A methionine at the very tip of the target chain sits between the heavy and light domains of the starting antibody Fv, touched by side chains from both. The target is transcription elongation factor 1 homolog from flowering plants (Mesangiospermae), possibly just one domain of it. All the structures and outcomes here are computed, from predicted complexes judged at their interface, and none is measured.

Target sequence: MSKLLVQPKLDTTFPCPFCNHRDSVDCFIDLKHNCAQVVCFIWQENFSTKAHPLTEPVDVYAEWIDACVAVNNQLDDDAV

Starting design: VH: EVQLVQSGAEVKKPGESLRISCKGSGYTNYMQTLEWVRQMPGKGLEWMGDIVPEFDSSTYSPSFQGHVTISADKSISTAYLQWSSLKASDTAMYYCARTIIIRGELIEYWGQGTLVTVSS VL: DIVMTQTPLSLPVTPGEPASISCKSSQSLYDSYYGRNYLTWYLQKPGQSPQLLIYWASNRASGVPDRFSGSGSGTDFTLKISRVEAEDVGVYYCQNDLADVPTFGQGTKLEIK

This is the structural model for those sequences.
């Protein structure tokens, strides 16, 4: 009972930023609800964001990496 | 291990309100659509609506729009189905279900069902 | 809403024989962007919650025996059981999983005769 889920056959193997496994990150895009998520199924770390019809799995993953970097950089006024 | 545990059976009168619940446990960190399905006594399955709890985004079948409310409390991994005014025709079994995709494989979990009886 | 029509509605079978259930949709369930038919099959055994059998028309769910197979595309889909066993008794449902409202078929009750 899932609405259109985007899972690229060859791009399901994103590396998890929290572990050394290359084949541990899944991406889900739900265009009915305009949302997306990437999940490490080993560590259960995840990131959720809004999605549009043009959103691709790599875009969601890149947002996750950027969010991880931004957390590491929260020690000064130049938050990014 | 993901499990969906629903609240217990209910006996109500027409016009009363009711909220039933579906609590997830185990591997629940996936943003997944949680769905509600009705089965009237001796009848088939009817999709009622769904919710993505992370974004509080719900959709409804036109048959149930305005009659039920689907909501969730992500902090306790629980979804709800609510009536503000029950009808006798709401007598049915109600299931919650949840779908996840792991490495291109679709996996689906179902709650045990909640029997709701509405009678004078 | 997409109307899902199952045939037959009642299916008595002899154990060990094959069974076949048809599901027809009022609109195509094929999505050309993803290259999939969004048709799902369920089994509800007596007294149990429904369970997933087949997703995307032909993919067996985890733990489903290989005697179950799904086929078809567009508007015409088929569930086959190569050799029916006693544990296969119950009601089979197809579901459109493409539209915003994922409607079910009426169900097919499979019984041992």
């Amino acid at each position: 009972m899932s609405k259109l889920l985007v899972q690229p056959k060859l791009d399901t193997t994103f590396p998890c930023p929290f572990c050394n496994h290359r084949d541990s990150v899944d991406c889900f895009i739900d265009l009915k609800h305009n949302c997306a998520q990437v999940v490490c199924f080993i560590w259960q770390e995840n990131f959720s964001t809004k999605a549009h019809p043009l959103t691709e799995p790599v875009d969601v993953y890149a947002e996750w990496i950027d969010a991880c970097v931004a957390v590491n950089n929260q020690l000064d006024d130049d938050a990014v | 291990e993901v499990q969906l545990v629903q609240s217990g059976a209910e006996v109500k009168k027409p016009g009363e309100s009711l909220r039933i619940s579906c609590k997830g446990s185990g591997y629940t960190n996936y943003m997944q659509t949680l769905e509600w399905v009705r089965q009237m006594p001796g009848k088939g399955l009817e999709w009622m609506g769904d919710i993505v709890p992370e974004f509080d985004s719900s959709t409804y079948s036109p048959s149930f729009q305005g009659h039920v409310t689907i909501s969730a409390d992500k902090s306790i991994s629980t979804a709800y189905l609510q009536w503000s005014s029950l009808k006798a025709s709401d007598t049915a079994m109600y299931y919650c279900a949840r779908t996840i995709i792991i490495r291109g494989e679709l996996i689906e979990y179902w709650g045990q069902g909640t029997l709701v009886t509405v009678s004078s | 809403d997409i109307v899902m029509t199952q045939t037959p509605l009642s299916l008595p079978v002899t154990p060990g024989e094959p069974a076949s259930i048809s599901c027809k949709s009022s609109q195509s369930l094929y999505d050309s962007y993803y290259g999939r038919n969004y048709l799902t099959w369920y089994l509800q055994k007596p007294g149990q919650s429904p369970q997933l059998l087949i997703y995307w028309a032909s993919n067996r769910a985890s733990g489903v025996p290989d005697r179950f197979s799904g086929s078809g595309s567009g508007t015409d889909f088929t569930l086959k059981i190569s050799r029916v066993e006693a544990e296969d008794v119950g009601v089979y449902y197809c579901q459109n999983d493409l539209a915003d409202v994922p409607t079910f078929g009426q169900g097919t009750k499979l019984e041992i005769k």

Heavy-chain residues carry the prefix H:, light-chain residues L:, and target residues no prefix. Numbering runs sequentially along each chain and follows no antibody scheme. At the outset, CDR-H1 and CDR-H2 cover the target's strands around F28, C35 and Q37 and the loop bearing K32 and H33, while the light chain mostly meets the N-terminal segment.

## Variant 1: H:E108L

With H:E108L, the target is predicted to be held about as tightly as by the starting design. This CDR-H3 glutamate lies against M1, and leucine only grazes it. H:T99 and H:L106 pick up contact with M1 while H:W110 and L:Y42 let go, so the methionine seems simply to trade partners. The starting design stays.

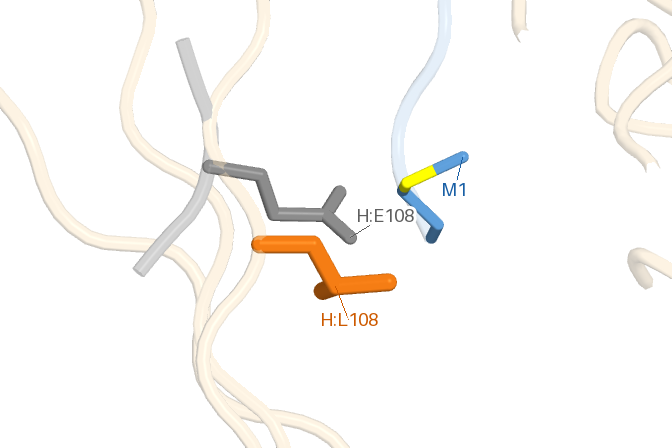
H:E108L beside M1, with the old side chain in gray, the new one in orange and target residues in blue. The close-ups each come from a single predicted structure, whose polar contacts are dashed; some don't hold up in repeat predictions, and the text doesn't count them.

## Variant 2: H:A97L

Set against the best design so far, H:A97L is indistinguishable in modelled binding. Alanine at the base of CDR-H3 hardly reaches M1, and leucine does no more. The extra bulk finds no real purchase on the target and is not kept.

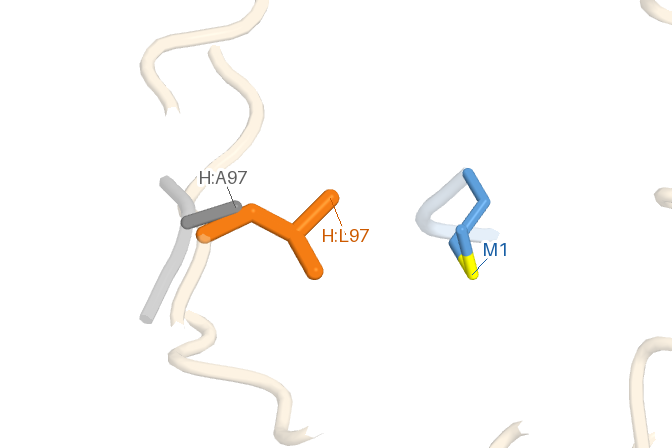
H:A97L, shown with target M1.

## Variant 3: H:S57A/L:Y34H

What H:S57A/L:Y34H does is boost predicted binding. In CDR-H2, alanine gives up the serine's hydrogen bonds to H33 but still rests against it. In CDR-L1, histidine keeps the tyrosine's contact with V6 and adds a hydrogen bond to the Q7 backbone. Either replacement could be responsible, though the serine's bonds are evidently dispensable in this pairing. Both go forward.

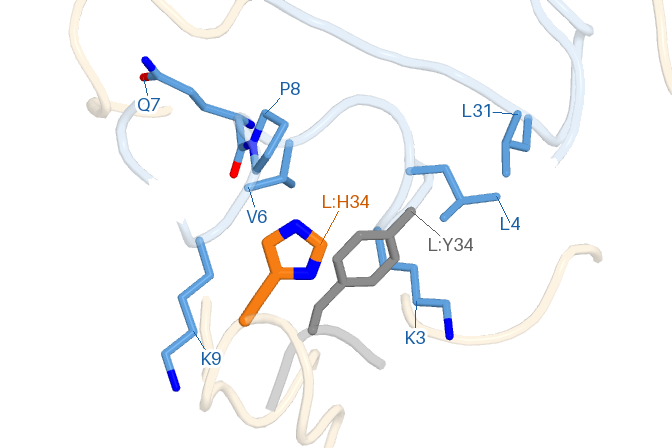
L:Y34H among target residues including L4, V6, Q7 and P8.

## Variant 4: H:I101V/L:Y33D

For H:I101V/L:Y33D, the computed call is no real difference. Isoleucine in CDR-H3 spans L5, V6 and F28, whereas the shorter valine reaches only F28. The CDR-L1 tyrosine lies along P8 and K9, and aspartate finds no lasting partner. The contacts do not explain why these losses cost so little. Neither replacement is kept.

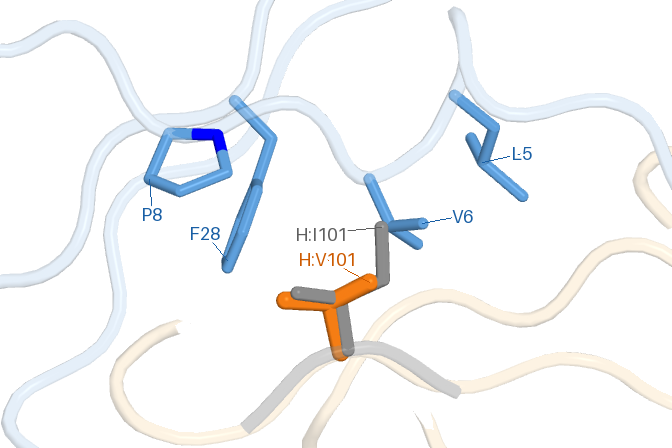
H:I101V with target L5, V6, P8 and F28.

## Variant 5: H:A57L

Should H:A57L be adopted, the target is expected to be held more weakly. Leucine leans on H33 just as alanine does, and a few contacts even appear elsewhere, so no lost interaction accounts for the drop. My inference is that a large side chain fits awkwardly beside this histidine, where the small serine and alanine are both accommodated. Alanine stays.

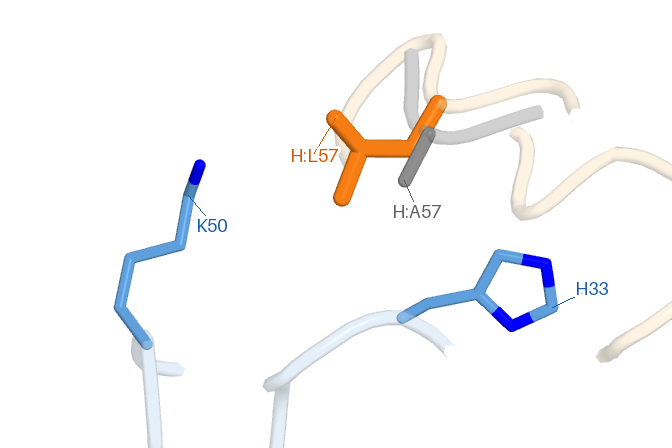
H:A57L near target H33 and K50.

## Variant 6: H:N29P

Compared with the best design so far, H:N29P comes out superior in predicted binding. The CDR-H1 asparagine makes a main-chain hydrogen bond to Q37 and bonds to the backbone of Q44. Proline keeps the Q37 bond, exchanges the other for a main-chain bond to N46, and sets its ring against V39 as well as Q44.

The ring probably suits the nonpolar valine, and it may also steady the loop against the target's strand. H:F55 additionally reaches K50, although H:Y30 loses D26 and H:I101 loses F28. Proline is carried forward.

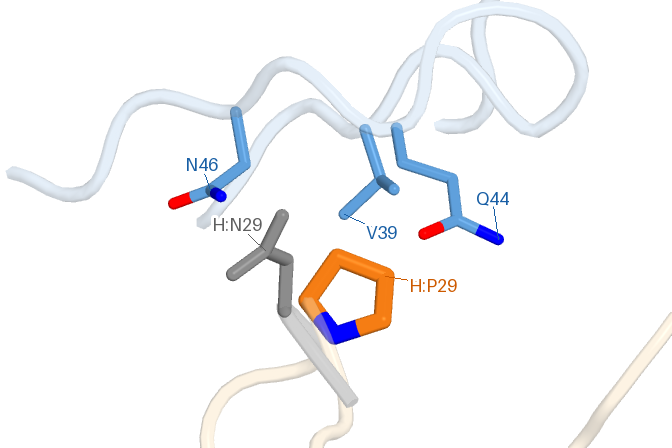
H:N29P facing target V39, Q44 and N46.

## Variant 7: H:P29K

The effect of H:P29K is to reduce modelled binding. Lysine behaves much like the original asparagine, bonding to Q37 and Q44 but missing V39 and N46. The H:F55 contact with K50 goes too, and renewed contacts from H:Y30 and H:I101 do not compensate. Both flexible polar residues fall short of proline, which supports the idea that its compact, rigid ring is what helps. Proline stays.

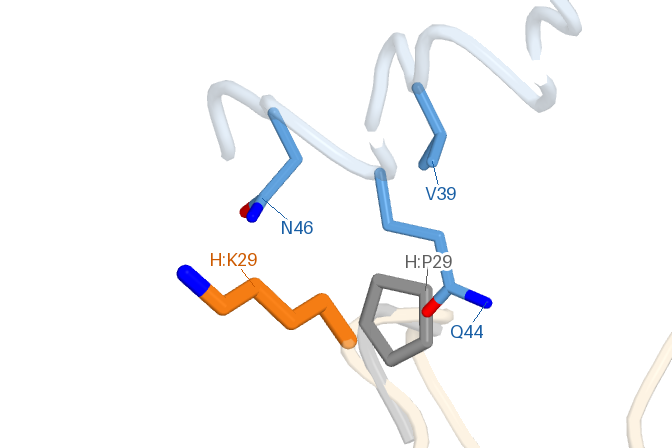
H:P29K with target V39, Q44 and N46.

## Variant 8: L:P102D

On L:P102D, the prediction is worse binding. This CDR-L3 proline sits against M1. Aspartate instead hydrogen-bonds to the M1 backbone and forms a salt bridge with K32, while H:M31 loses A36 and H:I101 loses V6. The new polar contacts look attractive, but they may not repay the cost of stripping water from a carboxylate or of loosening the loop. The replacement is dropped.

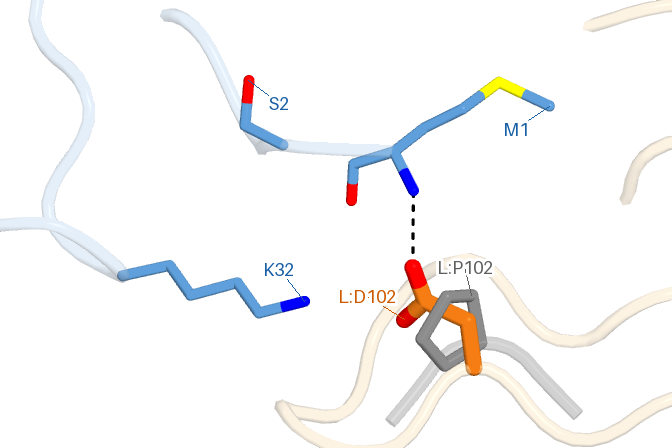
L:P102D with target M1, S2 and K32.

## Variant 9: H:Y30L/L:H34Y

With H:Y30L/L:H34Y, the model has the target held more tightly. Leucine in CDR-H1 covers F28 and V39 as tyrosine did, a natural job for a nonpolar side chain. The larger change in contacts is in CDR-L1, where histidine by now touches only Q7. The restored tyrosine lies against L4, Q7 and L10 and hydrogen-bonds to the backbones of Q7 and P8.

Nearby, L:D31 meets L4, L:R36 bonds to Q7 and L:D97 bonds to the K3 backbone. Tyrosine did much less here in the starting design, so its role seems to depend on how the target's N-terminus settles. The credit cannot be divided between the replacements, and both go forward.

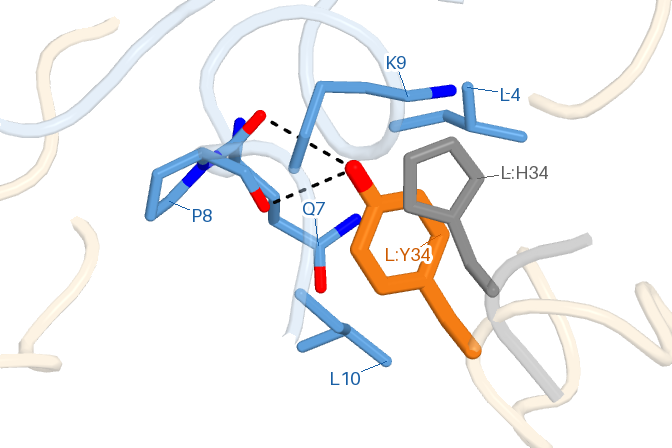
L:H34Y alongside target L4, Q7, P8, K9 and L10.

## Variant 10: H:Q32E

Measured only by prediction against the best design so far, H:Q32E binds about equally well. Neither glutamine nor glutamate at this CDR-H1 position engages the target steadily, so the new charge has no partner there. H:L30 slips off V39 and H:M31 off A36, at little apparent cost. Glutamine stays.

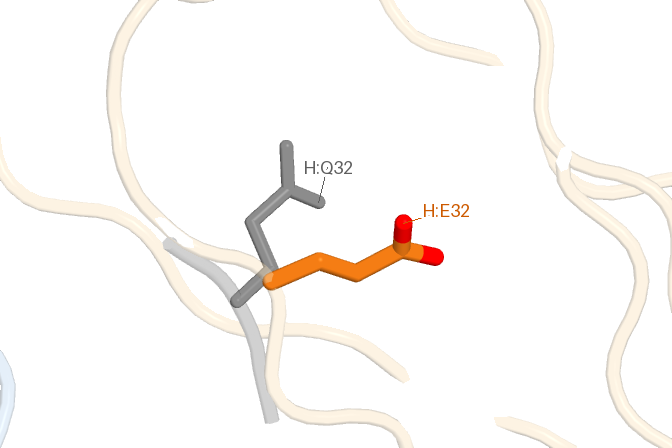
H:Q32E, with no target residue close enough to draw.

## Variant 11: H:Q32E/L:G35D

What H:Q32E/L:G35D does, basically, is leave predicted binding as it was. The glutamate again finds no partner, and position 35 of CDR-L1 stays clear of the target as either glycine or aspartate. H:L30 again loses V39. Negative charge at these spots seems tolerated but idle, and neither replacement is kept.

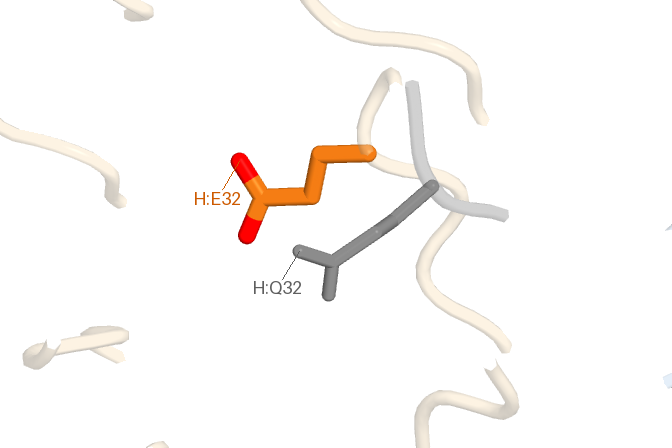
H:Q32E as modelled in the double variant, with no target residue near enough to show.

## Variant 12: H:E108D

For H:E108D, the computed verdict is no appreciable change. In the best design so far, this glutamate has moved on from M1 to form a salt bridge with K3. The shorter aspartate preserves that bridge, while H:T99 gains a hydrogen bond to K3 and H:L30 loses V39. Either acid can apparently serve the lysine, and glutamate stays.

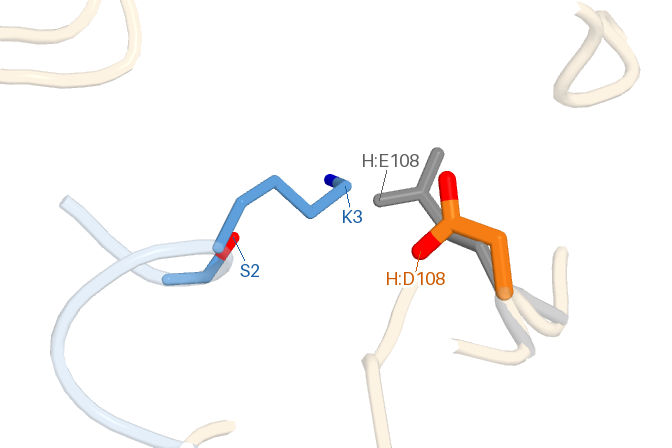
H:E108D next to target S2 and K3.

## Variant 13: H:F55L/L:T40V

Should H:F55L/L:T40V be adopted, the predicted hold on the target becomes far weaker. The CDR-H2 phenylalanine spreads across C35, S48, T49 and K50, and leucine retains only C35. Valine in CDR-L1 still touches K3 but lacks the threonine's hydroxyl. The H:T99 contact with V6 and the L:W56 bond to the K3 backbone also go.

Losing the broad aromatic face is a plausible cause, but so is disturbing the surroundings of K3, and this variant cannot separate them. Both replacements are discarded.

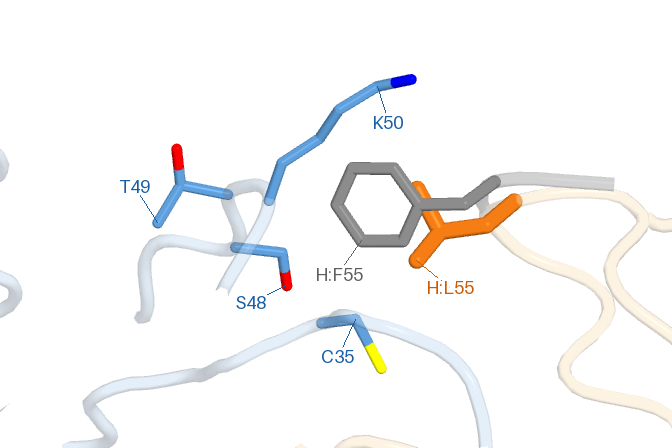
H:F55L against target C35, S48, T49 and K50.

## Variant 14: L:Y34T

Set beside the best design so far, L:Y34T is greatly inferior in modelled binding. Threonine touches only L5, giving up the tyrosine's contacts with L4, Q7 and L10 and its bonds to the target backbone. The pose shifts, and CDR-H3 loses its contacts with K3 through H:L106 and H:E108, salt bridge included. Since this is a lone replacement, it suggests that the tyrosine keeps the whole N-terminal segment in position. Tyrosine stays.

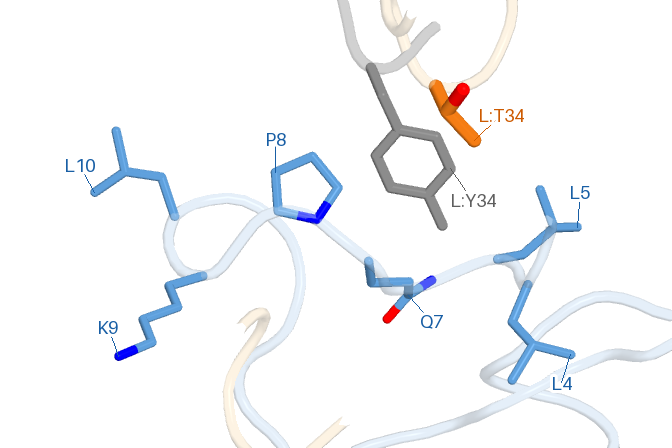
L:Y34T with target L4, L5, Q7, P8, K9 and L10.

## Variant 15: H:E54T/L:Y38D

The pair H:E54T/L:Y38D sharply reduces predicted binding. Position 54 in CDR-H2 only brushes S48, before and after. The CDR-L1 tyrosine, however, lies against K3, L4 and Q7 and hydrogen-bonds to Q7, and aspartate keeps none of this. Again the pose shifts and the H:E108 bridge to K3 breaks. The missing ring is the likelier cause, though it is not tested alone. Neither replacement is kept.

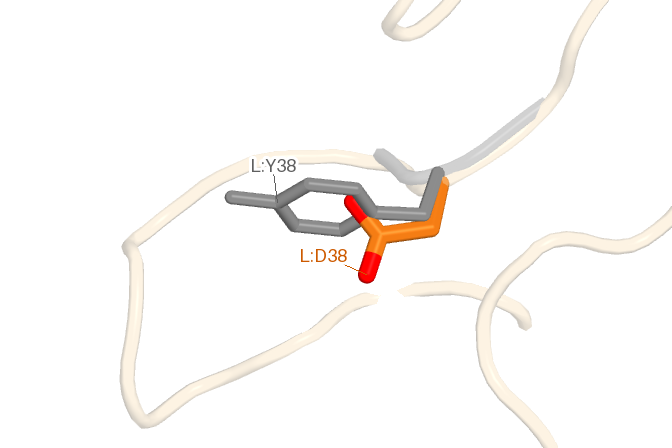
L:Y38D, with the old binder laid onto the new pose and no target residue close enough to draw.

## Variant 16: H:T99E/L:Y34F

For H:T99E/L:Y34F, the computed call is much worse. Threonine in CDR-H3 rests on V6, whereas glutamate only skims M1, S2 and L4. Phenylalanine still meets the target, now from L5 through P8, but without a hydroxyl it makes none of the tyrosine's backbone bonds. The K3 salt bridge is lost as well. The hydroxyl may set how this segment lies, although a charge placed near V6 could also do the damage. The pair is dropped.

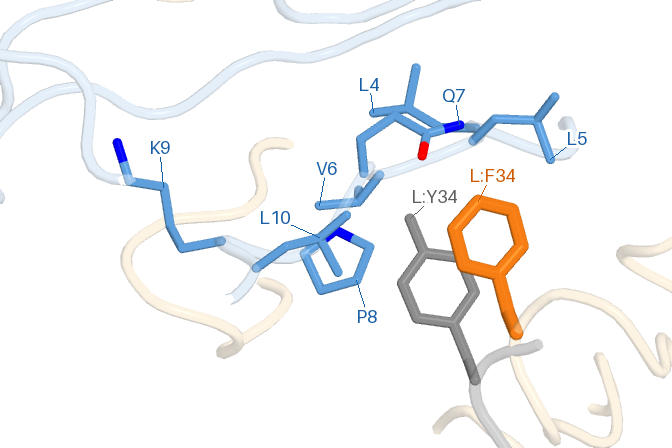
L:Y34F beside the target stretch from L4 to L10.

## Variant 17: H:I51L

With H:I51L, the target is expected to be held far more weakly. This CDR-H2 isoleucine has only a marginal contact with H33, and leucine has no steady one, which hardly explains so large a drop. The losses lie elsewhere: H:T99 leaves V6, and L:W56 and L:D97 lose bonds to the backbones of K3 and S2. Perhaps isoleucine supports the binder's own structure in a way that its isomer cannot. It stays.

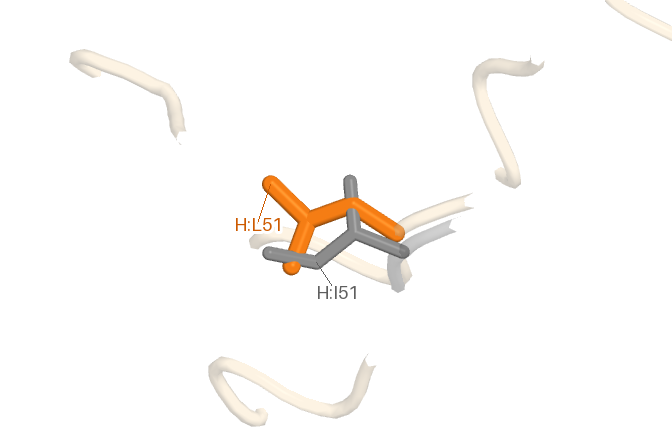
H:I51L, with no target residue within drawing range.

## Variant 18: L:Y34M/L:P102T

Against the best design so far, L:Y34M/L:P102T is markedly inferior in predicted binding. Methionine touches L5 and V6 but reproduces neither the tyrosine's reach to L4 and L10 nor its hydrogen bonds. At position 102, proline and threonine alike only graze M1 and K32. The contribution of each is unresolved, but the pattern echoes the threonine and phenylalanine variants at L:34, all of which turn toward L5. Neither replacement is kept.

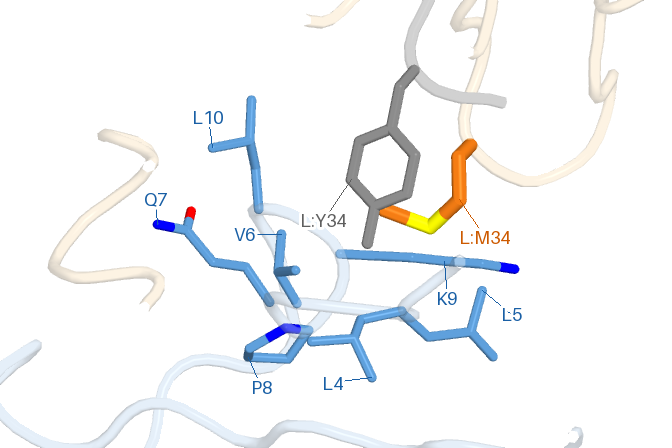
L:Y34M with target residues L4 through L10.

## The best design and what the target wants

The best design overall is variant 9, which is predicted to bind far better than the start and has a confidently modelled interface. It carries H:N29P/H:Y30L/H:S57A, with L:Y34 back at its original tyrosine.

Final design: VH: EVQLVQSGAEVKKPGESLRISCKGSGYTPLMQTLEWVRQMPGKGLEWMGDIVPEFDASTYSPSFQGHVTISADKSISTAYLQWSSLKASDTAMYYCARTIIIRGELIEYWGQGTLVTVSS VL: DIVMTQTPLSLPVTPGEPASISCKSSQSLYDSYYGRNYLTWYLQKPGQSPQLLIYWASNRASGVPDRFSGSGSGTDFTLKISRVEAEDVGVYYCQNDLADVPTFGQGTKLEIK

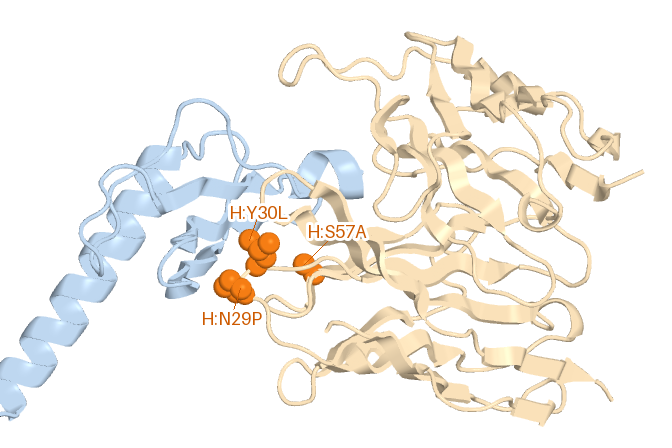
The whole final complex, with the target in pale blue, the binder in pale orange and the side chains that differ from the start as orange spheres.

The predictions favor a binder that grips two surfaces. On the target's strands, they favor proline at H:29 against V39 and Q44, with a main-chain bond to Q37, and a nonpolar side chain such as leucine at H:30 over F28 and V39. H:M31 lies along C35 to Q37, and the aromatic H:F55 covers C35 and S48 to K50. At the K32 and H33 loop, H:D50 supplies a salt bridge and a hydrogen bond, and H:57 is best kept small.

At the target's N-terminus, the predictions favor tyrosines that both cover side chains and make hydrogen bonds. The evidence is firmest for L:Y34, with L:Y38 supported by a paired variant. K3 is met by acids at L:97 and H:108, the latter either glutamate or aspartate, and H:T99 rests on V6.

The models argue against lysine at H:29, leucine at H:57 or H:51, aspartate at L:102, and trimming the aromatic residues that span several target residues. Acids added away from the target bring no predicted gain, and even a new salt bridge can accompany weaker predicted binding.